The surface this nanobody covers is a stretch of β-strands and adjoining loops on a DUF6383 domain-containing protein from Bacteroidota. It presents a tyrosine and a tryptophan among several negatively charged glutamates. All structures and binding outcomes described here come from a prediction model, and none has been measured experimentally.

Target sequence: MLGGSVVTSEVKISPTTGLSTLAAEGIYVWGERGEISIEIPDSASERTAHIYNVSGMLARTLSLQGTEGQVAVPAGIYIVRIGTAIEKVVVR

Starting nanobody, numbered sequentially rather than by an antibody scheme: QVQLVETGGGLVQPGGSLRLSCTASGFTFSYGPMNWVRQAPGKGLEWLSRILGSGDSAKYADSVKGRFTISRDNAKNTLYLQMNSLQPDDTAVYFCARLERGADYGDDGGFSWGQGTQVTVSS

Here is the predicted structure of the unmutated complex.
């Protein structure tokens, strides 16, 4: 196999592939009506989520004190970053 | 790899109760929310309830609020649905569902499903 990534120019975050890795680490991000929901394990070192809108602007920041948190956002599509996780989330 | 197996369905008279179980394997059960969904004959999927991985918080669809209770036992890798005051309109196949991260509740492709268990409410 070639050294380095074979898909360097077309990186696609598959929900199945990415979700398997994050589920093993216990970081879960999902959308519910009018909000973004996050659950992390007790052992998580990264506890701050950065939530970007489709324009790439930071819309919200959420620092979890425990293992769960929610943040209200307008309906739309968001990119959520927490630790090594980057996740597209749809809020209706 | 992911397996979800629903049990506990059956035939019950109106006003009756049933408790559904879902045993899970192939993933860390305590990580992430779990859900119950149903499909009545000839209808689309209807989301009913979800419970957080910790078991500390649950949400319900208006159609079942007050009658159904979701719970989980993370030590047994098992999800439950206690269904009370059942009516003929509750007749459906009931599915246990795991929400994949990044999915929302309107995206059927974001769930892993069990085989379902039939609940029939009839006089």

The nanobody uses all three of its binding loops, the CDRs. In CDR1, Pro33 rests on target Tyr28 and Trp30. In CDR2, Arg50 and Lys59 form salt bridges with target Glu32, and Lys59 also reaches Glu35. In CDR3, Leu99 lies against target Trp30. Each candidate is compared with the reference, the best design so far, which is initially this sequence.

E100Y, in CDR3, ranks worse than the reference. Glu100 only grazes target Tyr28, and the variant cannot be placed reliably on the target. A bulky ring may be hard to accommodate here, though that is an inference.

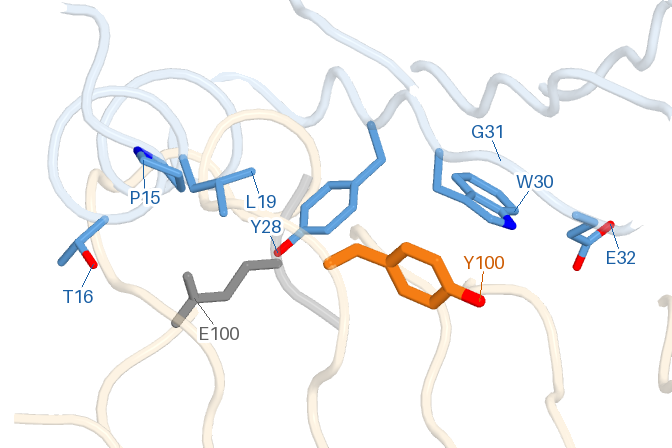
E100Y overlaid on the reference pose near target Tyr28 and Trp30, with the old side chain gray, the new one orange and target residues blue. These views use one predicted model apiece and draw its polar contacts as dashes; the text goes by what most predictions agree on, which may be fewer bonds.

G53T with R101K gives a poorer predicted binder. In the reference, the Gly53 backbone in CDR2 hydrogen-bonds to target Glu39, while Arg101 in CDR3 lies on target Tyr28 and forms a salt bridge with Glu87. Threonine could restrict the loop's backbone, and lysine keeps the charge with less reach, but the new pose is uncertain and neither substitution can be singled out.

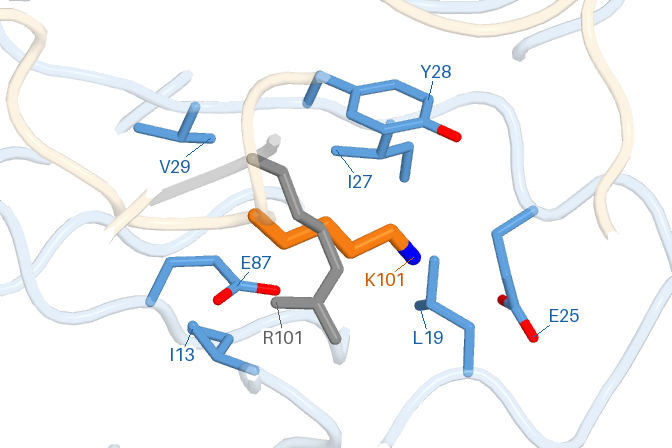
R101K with target Tyr28 and Glu87.

R101I is predicted to be tolerated, ranking level with the reference, which is retained. Isoleucine gives up the salt bridge to target Glu87 and makes nonpolar contacts with Leu22, Ala23 and Tyr28. The nanobody also moves: its Tyr31 leaves target Glu25 and Gly26 for a backbone hydrogen bond to Tyr28, its Gly32 gains one to Glu39, and its Ser54 switches from Glu39 to Glu68. These gains plausibly offset the losses.

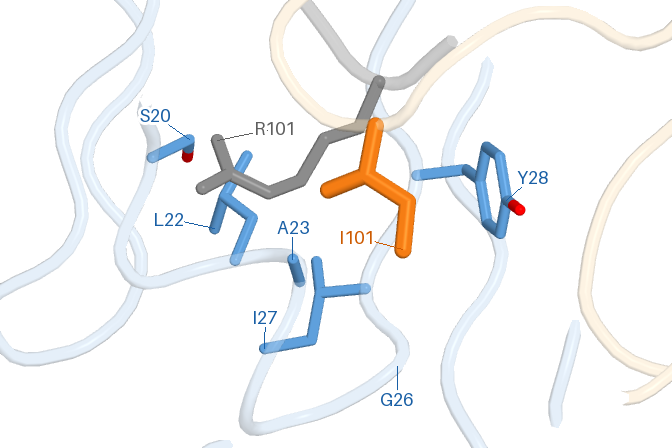
R101I near target Leu22, Ala23 and Tyr28, with the old binder overlaid on the new pose.

R98N is predicted to destabilize the complex. Arg98, at the base of CDR3, hydrogen-bonds to target Tyr28. Asparagine can also form hydrogen bonds but may be too short to reach, although no dependable pose is available to check this.

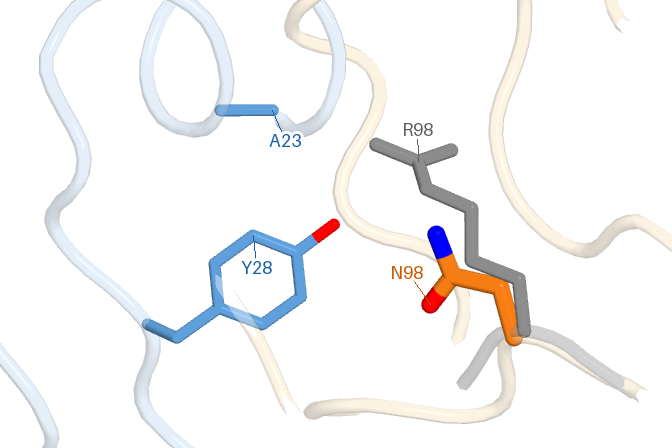
R98N overlaid on the reference pose beside target Ala23 and Tyr28.

With E100D, predicted affinity is essentially unchanged, and the reference stays. Aspartate keeps the negative charge and is one carbon shorter. Its contacts are unresolved, but glutamate's faint touch on target Tyr28 probably leaves little to lose.

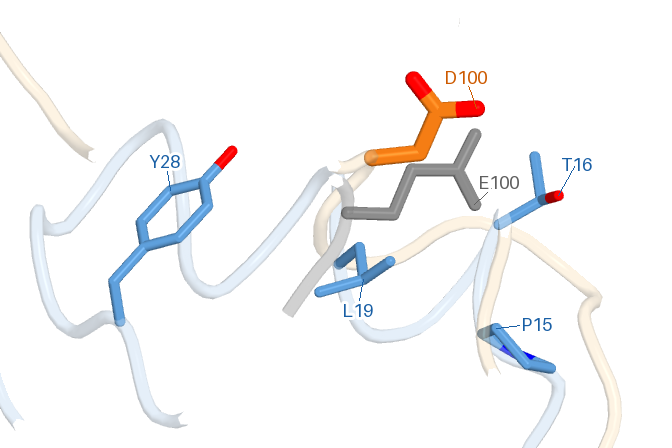
E100D overlaid on the reference pose near target Leu19 and Tyr28.

Combining G32L and R101V is predicted to be damaging. Gly32 in CDR1 sits just within reach of target Tyr28 and Glu39, where leucine might crowd the interface, and valine cannot reproduce Arg101's salt bridge to target Glu87. The tolerance of isoleucine at 101 casts suspicion on position 32, but this poorly placed pair cannot settle the matter.

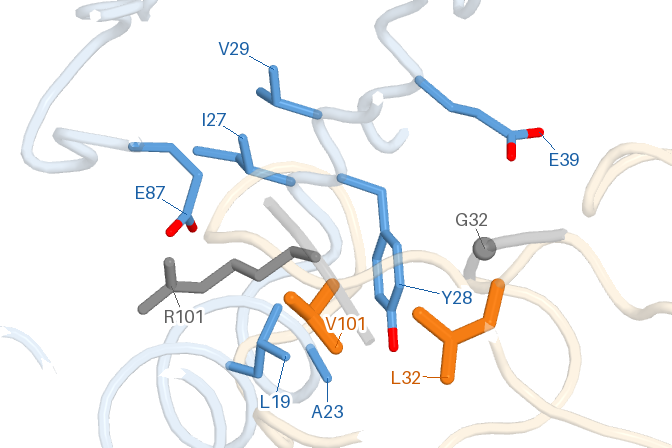
G32L and R101V overlaid on the reference pose with target Tyr28, Glu39 and Glu87.

The candidate carrying P33V and L52N ranks worse. Both original residues touch target Trp30, with Pro33 also covering Tyr28 and Leu52, in CDR2, meeting Glu68. No clear pose emerges. Losing proline's rigid ring or putting a polar amide against the tryptophan could each disturb this nonpolar cluster.

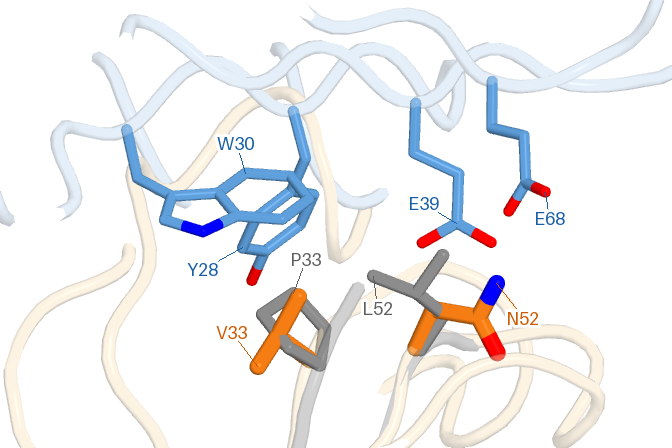
P33V and L52N overlaid on the reference pose around target Tyr28, Trp30 and Glu68.

G32N on its own decreases predicted affinity. Where asparagine would sit is uncertain, and glycine only brushes target Tyr28 and Glu39. Glycine's value may therefore lie in its small size or backbone freedom, a reading that also fits the earlier leucine pair.

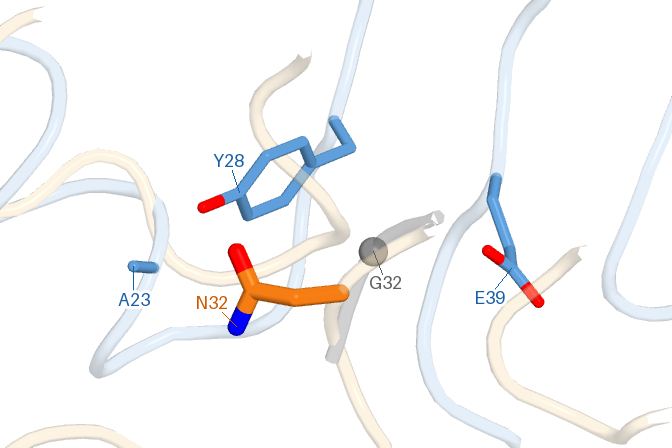
G32N overlaid on the reference pose near target Tyr28 and Glu39.

Together, Y31R and R101W are predicted to destabilize the complex. Tyr31 lies against target loop residues Glu25, Gly26 and Pro41, and arginine replaces its ring with a flexible, charged chain. Tryptophan at 101 adds bulk and removes the charge that pairs with target Glu87. Either could be responsible, and the new arrangement is ill defined.

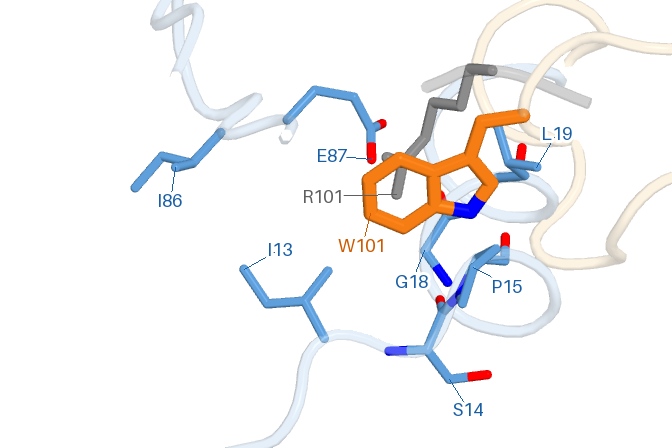
R101W overlaid on the reference pose near target Pro15, Leu19 and Glu87.

P33H plus G102D makes a poorer predicted binder. Histidine may fit less snugly than proline against target Tyr28 and Trp30. Gly102 in CDR3 lightly touches target Glu87, so aspartate there could bring like charges together. With two substitutions and no trustworthy pose, both explanations remain open.

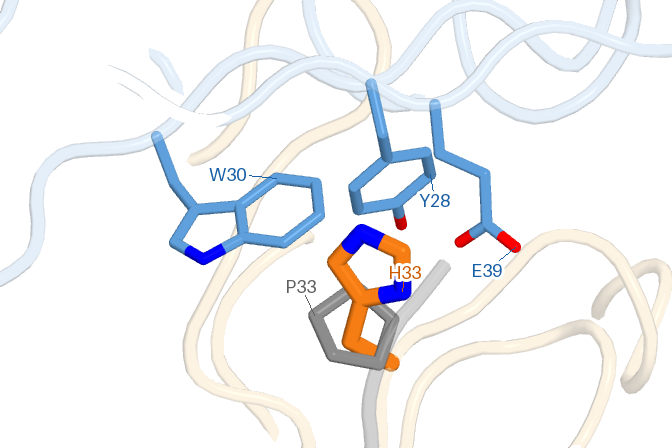
P33H overlaid on the reference pose beside target Tyr28 and Trp30.

L52V ranks about the same as the reference and is not carried forward. The model does not establish whether valine keeps leucine's contacts with target Trp30 and Glu68, but a smaller hydrophobic side chain appears to suffice.

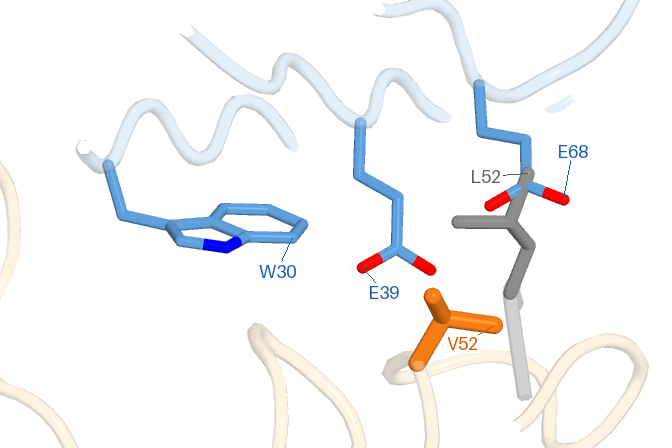
L52V with target Trp30, Glu39 and Glu68.

L52D, at the same position, is predicted to be damaging. Aspartate's placement is uncertain, but it would put a negative charge where leucine meets target Trp30 and the acidic Glu68. Alongside the valine result and the asparagine pair, this suggests that nonpolar character matters more here than exact size.

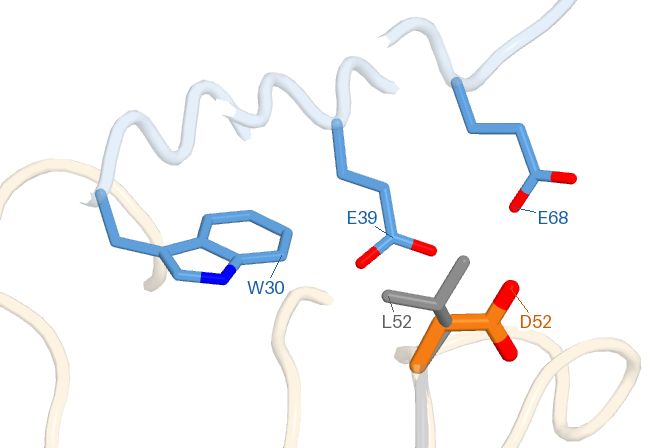
L52D overlaid on the reference pose with target Trp30, Glu39 and Glu68.

With L52K and R101K, predicted affinity decreases. Lysine at 52 might seem a match for target Glu68, yet it could sacrifice leucine's hydrophobic fit against Trp30. That agrees with the other substitutions at 52, although the pose is unresolved and a cost from lysine at 101 cannot be excluded.

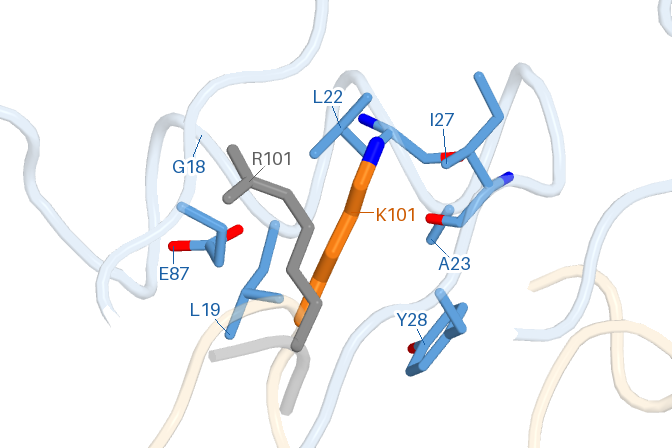
R101K overlaid on the reference pose near target Tyr28 and Glu87.

D56N with F111Y ranks better and becomes the reference. Neither Asp56 in CDR2 nor Phe111 in CDR3 has a consistent target contact, whereas Asn56 just reaches target Glu68 and Tyr111 grazes target Val6. Removing a negative charge near an acidic surface may ease repulsion, but tyrosine's added hydroxyl could also contribute, so the credit belongs to the pair.

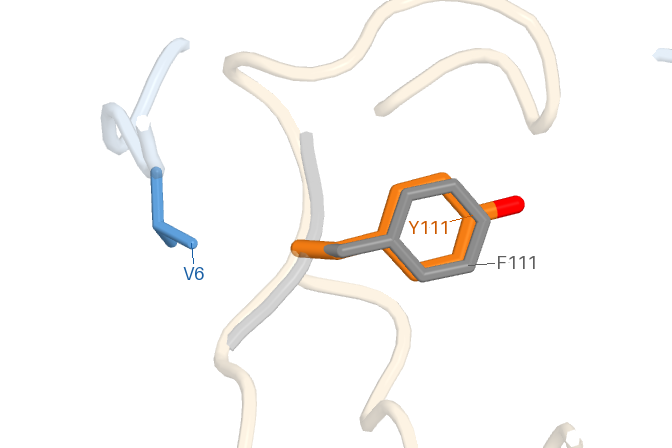
F111Y beside target Val6, with the old binder overlaid on the new pose.

On this background, E100G is predicted to be tolerated, with no clear gain, and is not kept. Glu100 now has no lasting contact, and glycine only skims target Tyr28 in a shifted pose. The side chain seems dispensable, which is compatible with bulk being tyrosine's problem.

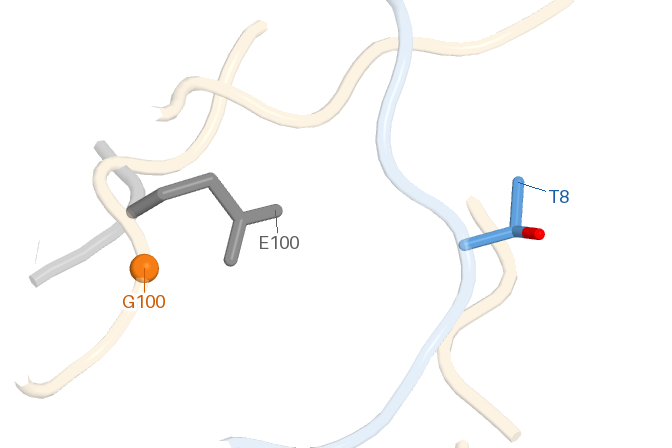
E100G with target Thr8.

D108Y, in CDR3, gives a far better predicted binder and is carried forward. Neither aspartate nor tyrosine holds a steady contact with the target, so direct contacts do not explain the gain. The pose shifts, however, with binder Ser54 gaining a hydrogen bond to target Glu39 and binder Arg98 settling against target Tyr28. Reduced negative charge or an altered loop shape might be the cause.

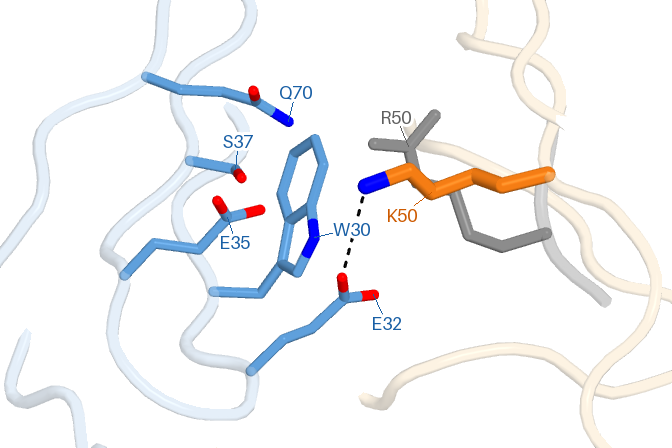
D108Y with target Ser5.

Adding G106S increases predicted affinity greatly, making this candidate the reference. Gly106 in CDR3 has no persistent partner, while serine makes a glancing contact with target Arg92. Elsewhere, binder framework residue Trp47 comes to rest on target Arg33, and binder Asp104 loses contact with target Val90. So light a touch hardly explains so large a gain. Serine, being less flexible than glycine, may favor a loop shape that suits the target.

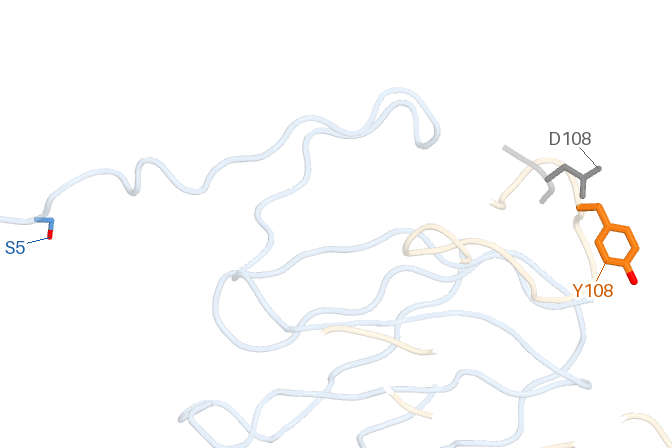

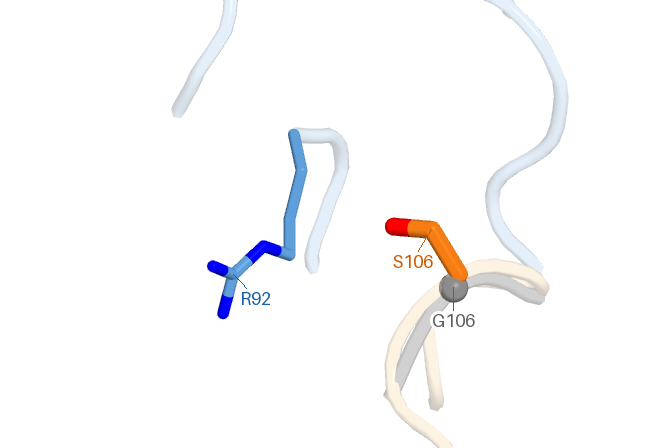

G106S beside target Arg92.

The best design overall carries D56N, G106S, D108Y and F111Y. It ranks far better than the start, and its interface is predicted with confidence.

Final sequence: QVQLVETGGGLVQPGGSLRLSCTASGFTFSYGPMNWVRQAPGKGLEWLSRILGSGNSAKYADSVKGRFTISRDNAKNTLYLQMNSLQPDDTAVYFCARLERGADYSDYGGYSWGQGTQVTVSS

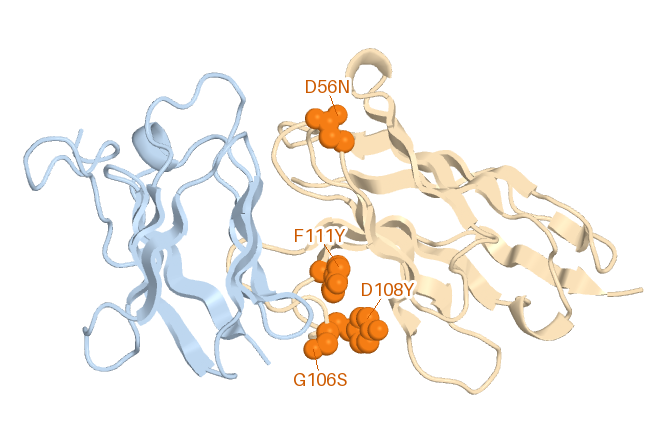
The final complex, with the target pale blue, the binder pale orange and side chains that differ from the start as orange spheres.

The predictions favor a binder that covers the target's aromatic pair and complements the surrounding glutamates. Nonpolar side chains at binder positions 33, 52 and 99 cover target Trp30, with leucine or valine acceptable at 52, while Pro33, Arg98 and Arg101 meet target Tyr28. Position 101 also accepts isoleucine. Binder Arg50 and Lys59 supply positive charge for target Glu32 and Glu35, and binder Gly53 and Ser54 hydrogen-bond to target Glu39. CDR3 contributes backbone hydrogen bonds as well, from Gly102 to target Val29 and Val90, and from Ala103 and Tyr105 to target Gly31.

Around this core, the predictions favor serine at 106, tyrosine at 108, and Asn56 together with Tyr111, although these make little or no direct contact. They argue against a negative charge at 52, a bulky ring at 100, enlarging Gly32, and replacing Arg50 or Arg98 with shorter side chains.